Student: The target is a bacterial molybdopterin synthase sulfur carrier subunit. Where does the minibinder sit on it?

Tutor: It covers several strands and adjoining loops, touches a helix, and meets the C-terminal tail. All structures and outcomes here are computed predictions, untested by experiment.

Student: The target sequence is: MIVIKYFASLKAIADKDEETVDIEKPITMDQLSDIISKSTPSMGEILREKKVMISVNQEMASAETIIRDGDEVAFLPPFSGGTK

The starting binder is: SYEERRIRILAEKLLKRLLAKGEVTDDEAEEVFEEIKDFFYELYRASRDMLYRITGQILEMVQ

Here is the predicted structure of the unmutated complex.
């Protein structure tokens, strides 16, 4: 199982500070996003729009990062003012 | 107080970079600064290593 932690304003969006997810095999970031979208629907759009920074075991993740059993995943705010 | 000062310094550095890149406007600066400080404080409470590791990587991404 993996641990998901929500930081800052993301806690209010997710309505939780953390959750655990059972996985049977290593997963990709896209697969993680699908799982979180089901368990925490409010995070689905944010993840799809890439409005979140993600770390795995205290290292910033990339699109190629693989998440394994026992990993700690953190969702971090992107600190944007919203002006384009 | 020492940790609060350290967090303030890191948050100012990030805010300055966000302003320079145009990610944050002058109007938004005070509110974003408070959000960054709160976030860095949460990282510190989770672990001291997490604060410095994540903050360093974020600053690199925003330079």
């Amino acid at each position: 199982m993996i641990v998901i932690k929500y930081f800052a304003s993301l806690k209010a969006i997710a309505d939780k500070d953390e959750e655990t997810v059972d996985i049977e095999k290593p997963i990709t970031m896209d697969q993680l996003s699908d799982i979180i979208s089901k368990s925490t629907p409010s995070m689905g759009e944010i993840l799809r729009e890439k409005k979140v920074m993600i770390s795995v075991n205290q290292e910033m993740a990339s699109a190629e990062t693989i998440i394994r059993d026992g990993d700690e995943v953190a969702f971090l705010p992107p600190f944007s003012g919203g002006t384009k | 107080s020492y940790e609060e000062r350290r967090i303030r310094i890191l948050a100012e550095k990030l805010l300055k970079r966000l302003l320079a890149k145009g990610e944050v406007t002058d109007d938004e600066a005070e509110e974003v600064f408070e959000e960054i400080k709160d976030f860095f404080y949460e990282l510190y409470r989770a672990s001291r290593d997490m604060l410095y590791r994540i903050t360093g990587q974020i600053l690199e991404m925003v330079q």

How do they meet?

Tutor: The binder's second helix runs past target Phe7, Ala8 and Lys11 and along the tail around target Phe79, which the first helix also touches. The third helix mainly covers target Met53, Gln58, Glu59 and Met60. Each candidate alters the best binder so far, the incumbent, and is compared with it.

Student: What consequence does p.Met50Val have for binding?

Tutor: Predicted binding is about the same, so the incumbent stays. Binder Met50, in the third helix, rests against target Phe7 and Gln58, while the shorter valine reaches only Gln58. The salt bridge from binder Arg53 to target Glu59 also disappears, but binder Val32 gains contact with target Phe79, perhaps compensating.

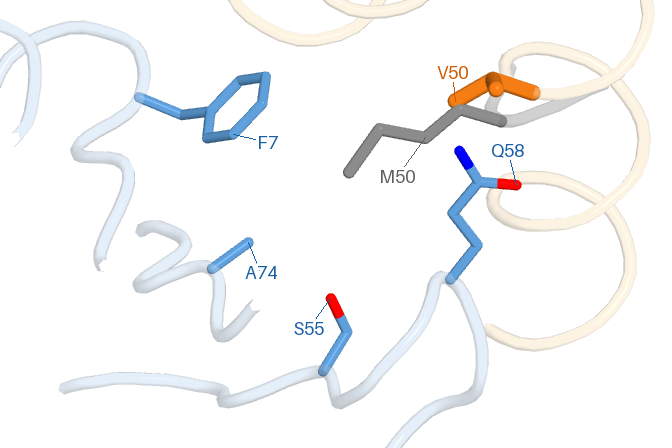
The change p.Met50Val is shown with the old side chain gray, the new one orange, and target residues including Phe7 and Gln58 blue. The close-ups each come from a single predicted structure, whose polar contacts are dashed; the text counts only contacts that most of the models share.

Student: In which direction does p.Glu28Arg shift affinity?

Tutor: Neither; expected affinity is essentially unchanged, and Glu28 stays. This second-helix glutamate touches target Gly81 and hydrogen-bonds to target Thr83, whereas arginine only grazes the tail. That hydrogen bond may matter little, or new third-helix contacts with target Glu59 and Met60 may offset its loss.

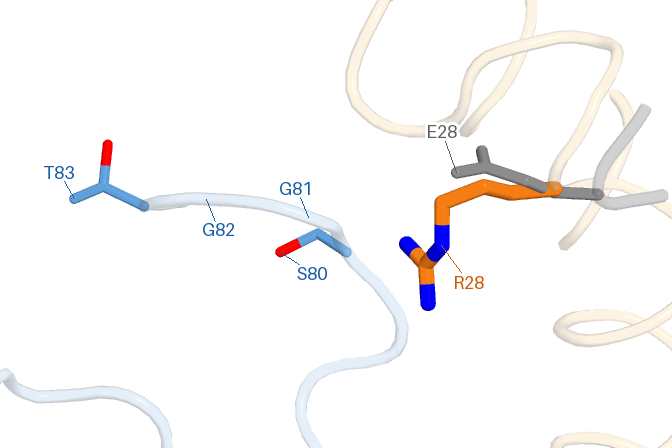
The change p.Glu28Arg appears beside target Ser80, Gly81, Gly82 and Thr83.

Student: Do p.Glu23Phe, p.Glu35Gln and p.Phe39Leu give better affinity than the incumbent has?

Tutor: Yes, predicted affinity is better, and all three carry forward. Binder loop position 23 loses its backbone hydrogen bond to target Gly81. In the second helix, Glu35 only brushes target Phe79, but Gln35 hydrogen-bonds to the backbone of target Ser80. Leu39 keeps the phenylalanine's contacts with target Leu76 and Phe79, giving up Phe7, Ala8 and Pro77. Binder Glu31 and Val32 also engage the tail. A better-seated tail is a plausible explanation, though no single change can take the credit.

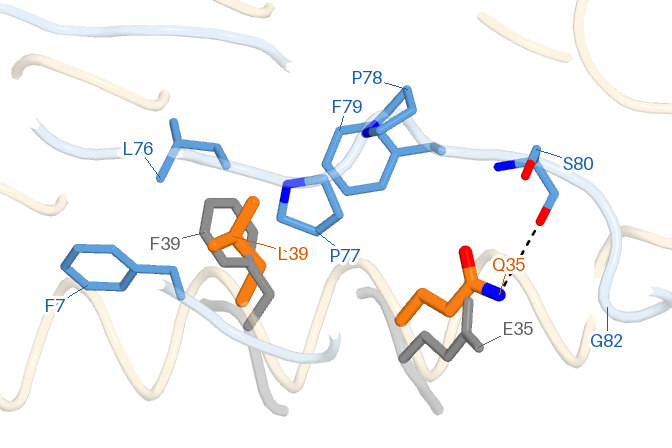
The changes p.Phe39Leu and p.Glu35Gln appear with target residues including Leu76, Phe79 and Ser80.

Student: What do p.Glu31Asn, p.Glu42Tyr and p.Ile58Trp do to binding?

Tutor: Predicted binding becomes far weaker, and the incumbent stands. There, binder Glu31 hydrogen-bonds to the backbone of target Gly82, Glu42 to that of target Ala8, and Ile58 skims target Met53, Met60 and Phe79. Glu42 also forms a salt bridge with target Lys11. The candidate cannot be placed reliably on the target, so lost charge pairing and excess bulk are only guesses.

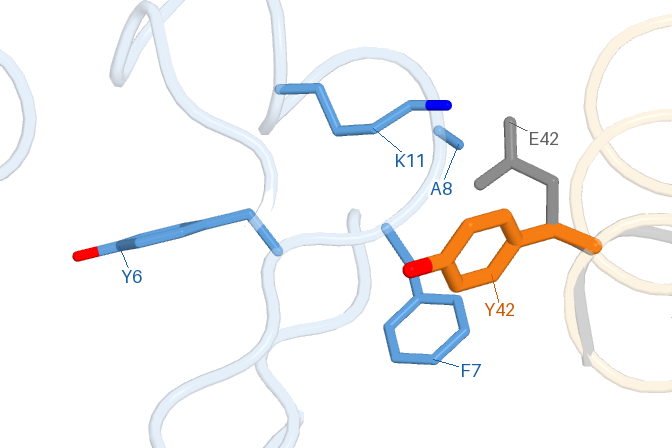
The change p.Glu42Tyr is laid onto the earlier design's pose, near target Phe7, Ala8 and Lys11.

Student: Which way does p.Tyr41Glu move affinity?

Tutor: Neither way appreciably, by prediction, so Tyr41 stays. Neither side chain at this second-helix position keeps contact with the target. Elsewhere, a backbone hydrogen bond is gained at target Gln58 and another lost at target Gly82, with no evident net effect.

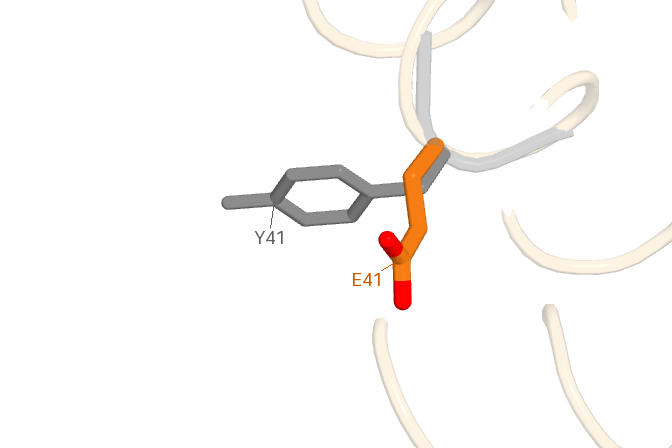
The change p.Tyr41Glu is shown with no target residue near enough to draw.

Student: Does p.Glu42Asp improve on the incumbent's affinity?

Tutor: Yes, predicted affinity is far better, making this the new incumbent. Aspartate keeps the hydrogen bond to the target Ala8 backbone and the salt bridge with target Lys11, but leans on target Phe7 instead of Ala8. Binder Leu39 now reaches that alanine. Being one methylene shorter, aspartate may let the second helix settle more snugly while making the same polar links. The gain comes despite binder Arg45 approaching the similarly positive target Lys11.

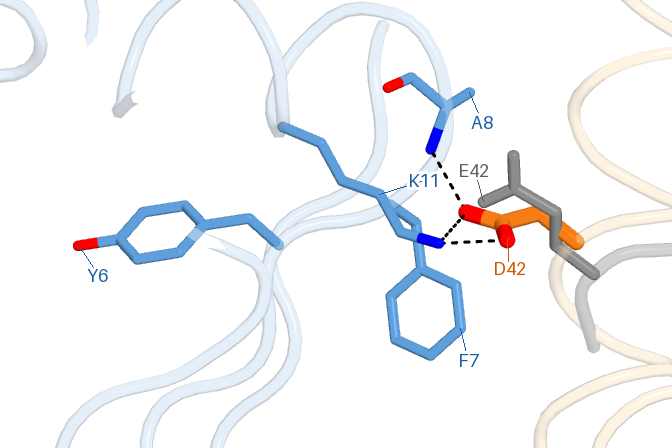
The change p.Glu42Asp appears beside target Tyr6, Phe7, Ala8 and Lys11.

Student: What follows for binding from p.Leu43Gln with p.Asp49Ser?

Tutor: Modelled binding becomes much weaker, and neither is kept. In the incumbent, second-helix Leu43 lies against target Phe7, while third-helix Asp49 hardly reaches target Gln58. No trustworthy arrangement emerges for the candidate. A polar amide may suit the aromatic ring poorly, but the two changes are not separated.

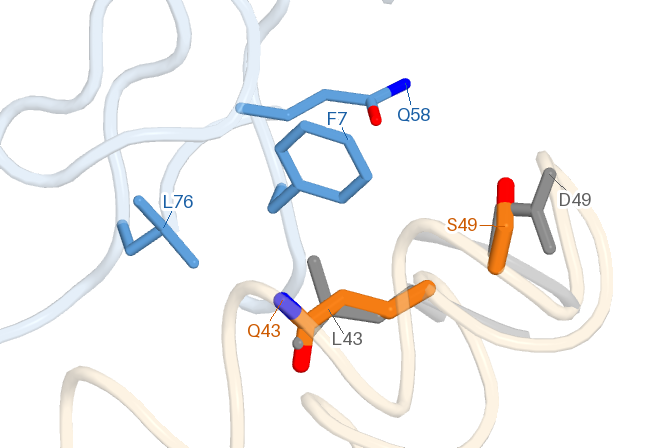
The changes p.Leu43Gln and p.Asp49Ser appear with target Phe7, Gln58 and Leu76.

Student: Does p.Phe40Leu send affinity up or down?

Tutor: Neither; computed affinity is about level, and Phe40 remains. This second-helix ring only brushes target Phe79, and leucine makes no lasting contact, so there seems little at the interface to lose.

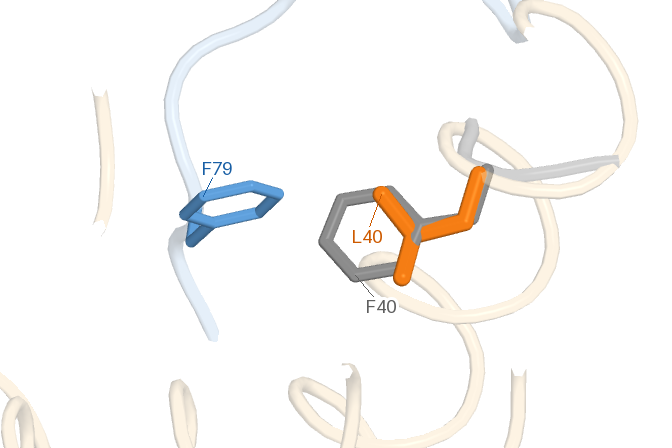
The change p.Phe40Leu is shown near target Phe79.

Student: Do p.Asp27Gly and p.Ala46Asn give better affinity?

Tutor: Yes, predicted affinity improves, and both join the incumbent. Both lie in the second helix. Position 27 has no stable target contact before or after, and position 46 touches target Phe7 as either alanine or asparagine. The contacts do not explain this gain.

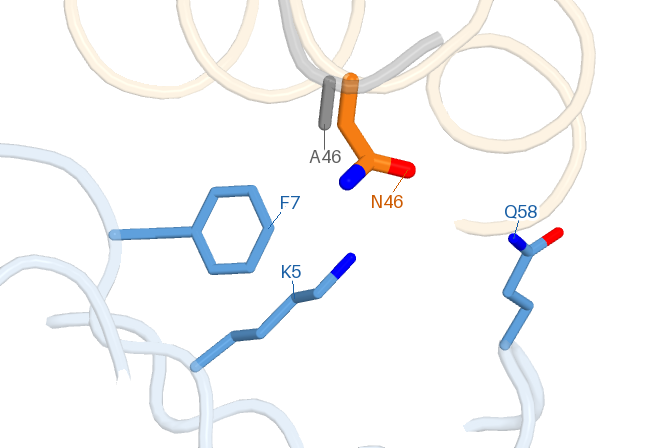
The change p.Ala46Asn appears with target Lys5, Phe7 and Gln58.

Student: How do p.Phe23Gln and p.Ile58Gln affect binding?

Tutor: Binding is predicted to become far weaker, so both are dropped. Binder Phe23 rests on target Thr83 in the incumbent, and glutamine loses that contact. Binder Val32 and Gln35 also let go of target Ser80. In the third helix, Gln58 still touches target Met53, but offers a polar group to a greasy neighbour. Either a loosened tail or that mismatch could be responsible.

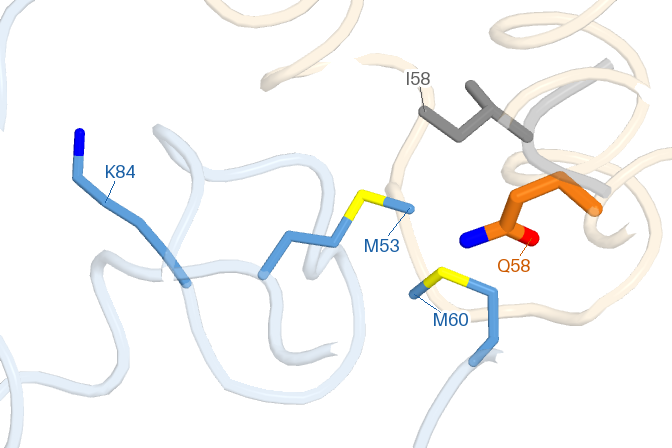
The change p.Ile58Gln appears with target Met53, Met60 and Lys84.

Student: Where does affinity go with p.Phe23Glu, p.Gln35Glu, p.Asp42Glu and p.Thr55Ala?

Tutor: Sharply downward in the prediction, and the incumbent holds. Binder Glu23 regains its backbone bond to target Gly81, while Glu35 trades the hydrogen bond to target Ser80 for contact with Phe79. Binder Glu42 keeps aspartate's partners, but Leu39 leaves target Ala8. Position 55 stays out of contact. Undoing the favourable aspartate probably contributes, although the other changes may too.

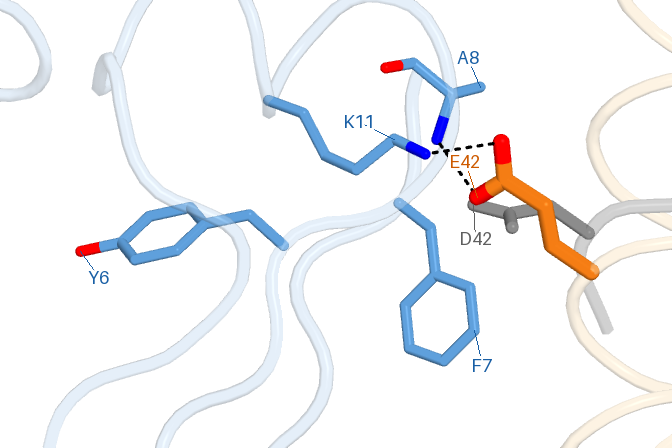
The change p.Asp42Glu is shown beside target Phe7, Ala8 and Lys11.

Student: Do p.Glu28Asp, p.Asp42Gly and p.Leu43Val beat the incumbent's affinity?

Tutor: No, expected affinity is poorer, and none is kept. Binder position 28 has no lasting contact either way, and Val43 still meets target Phe7 as leucine does. Gly42 merely grazes that ring and loses the links to target Ala8 and Lys11. That loss is a likely cause, apparently outweighing new hydrogen bonds to target Lys5 and Gln58.

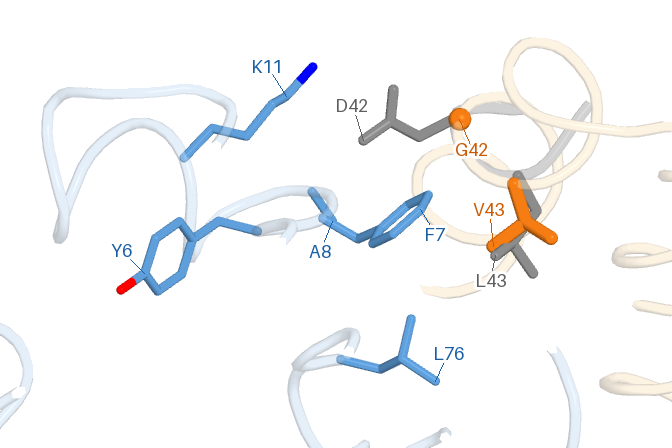
The changes p.Asp42Gly and p.Leu43Val appear with target Phe7, Ala8, Lys11 and Leu76.

Student: What consequence do p.Phe33Leu, p.Thr55Ala, p.Gly56Asn and p.Ile58Leu have?

Tutor: Predicted binding becomes stronger, and all four carry forward. Binder positions 33, 55 and 56 have no persistent target contact before or after. Position 58 moves from target Met53 to Met60 and Phe79, and binder Gln57 gains a hydrogen bond to the target Gln58 backbone. Leucine's different branching may fit this hydrophobic patch better, though the other changes could help by adjusting the binder's own helices.

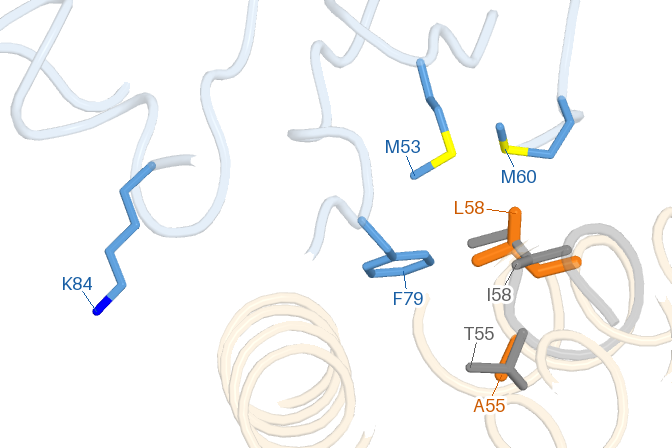
The changes p.Ile58Leu and p.Thr55Ala appear with target Met53, Met60 and Phe79.

Student: In which direction does p.Asn46Glu shift affinity?

Tutor: Neither; modelled affinity is about the same, so Asn46 stays. Glutamate keeps the contact with target Phe7 and adds a salt bridge to target Lys5. The cost of drawing both charges away from water may cancel their attraction.

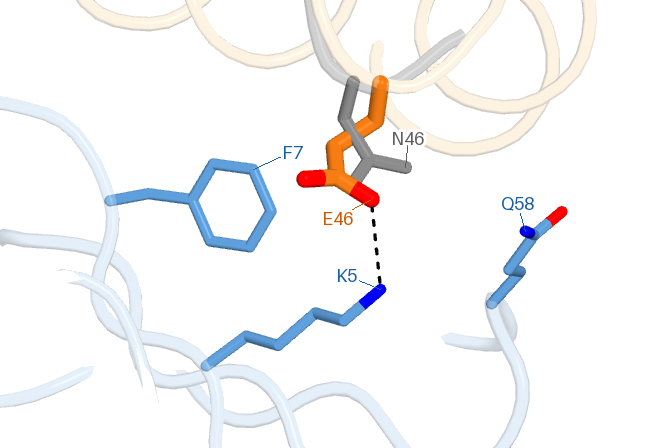
The change p.Asn46Glu is shown near target Lys5, Phe7 and Gln58.

Student: Is affinity better with p.Glu28His and p.Gln57Trp?

Tutor: No, it is predicted to be poorer, and the incumbent remains. Binder position 28 touches target Gly81 either way. Third-helix Gln57 hydrogen-bonds to target Glu59 and the backbones of target Gln58 and Met60, whereas tryptophan only lies against Met60. Binder Leu58 and Met61 also lose that methionine. The bulky ring probably cannot replace an amide that both donates and accepts hydrogen bonds, though its effect is not isolated.

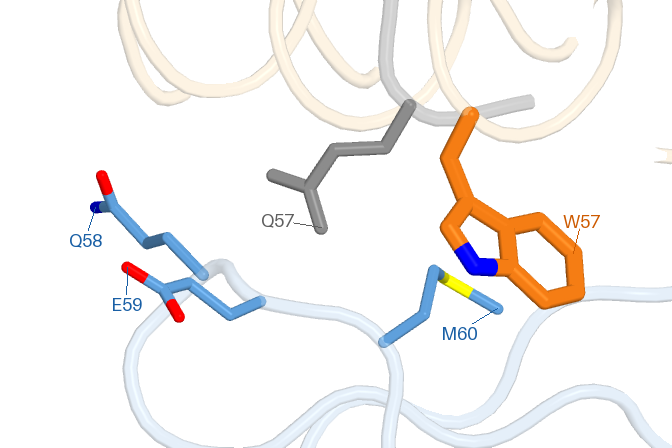
The change p.Gln57Trp appears beside target Gln58, Glu59 and Met60.

Student: What happens to binding with p.Gln35Glu, p.Asp42Glu, p.Met50Leu and p.Gln57Asn?

Tutor: Computed binding becomes far weaker, and none is adopted. Binder Glu35 still bonds to target Ser80, and Leu50 keeps methionine's partners. The shorter Asn57 retains the backbone bond to target Met60 but loses the hydrogen bonds to target Gln58 and Glu59. Binder Glu42 keeps its polar links but leaves target Phe7, and Leu39 again loses target Ala8. Side-chain length at 42 and 57 is a plausible cause.

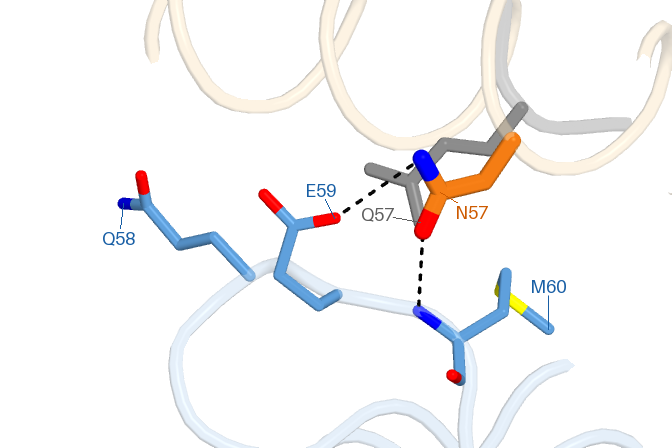
The change p.Gln57Asn is shown with target Gln58, Glu59 and Met60.

Student: Which design is best overall?

Tutor: The present incumbent, whose predicted binding is far better than the starting binder's. It carries p.Glu23Phe, p.Asp27Gly, p.Phe33Leu, p.Glu35Gln, p.Phe39Leu, p.Glu42Asp, p.Ala46Asn, p.Thr55Ala, p.Gly56Asn and p.Ile58Leu.

Its sequence is: SYEERRIRILAEKLLKRLLAKGFVTDGEAEEVLEQIKDLFYDLYRNSRDMLYRIANQLLEMVQ

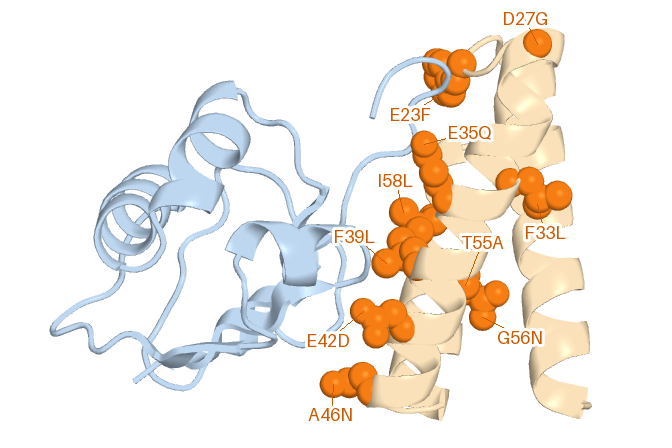
The whole final complex shows the target in pale blue and the binder in pale orange, with side chains that differ from the start as orange spheres.

Student: So what does this target want from a binder?

Tutor: The predictions most clearly favor a short acid at binder position 42, where aspartate meets target Phe7, the Ala8 backbone and Lys11. On the less direct evidence of grouped changes, they favor binder Gln57 for hydrogen bonds along target Gln58 to Met60, and binder Gln35 for the target Ser80 backbone, with Phe23 in the binder's loop. They also favor moderately sized hydrophobic side chains: binder Leu39 against target Ala8, Leu76 and Phe79, Leu43 against target Phe7, and Leu58 against target Met60 and Phe79.

They disfavor candidates that lengthen or remove the side chain at binder position 42, put glutamine at 43 or 58, put tryptophan at 57 or 58, or shorten Gln57. The single changes at 28, 40, 41, 46 and 50 make little predicted difference, even when one adds a salt bridge.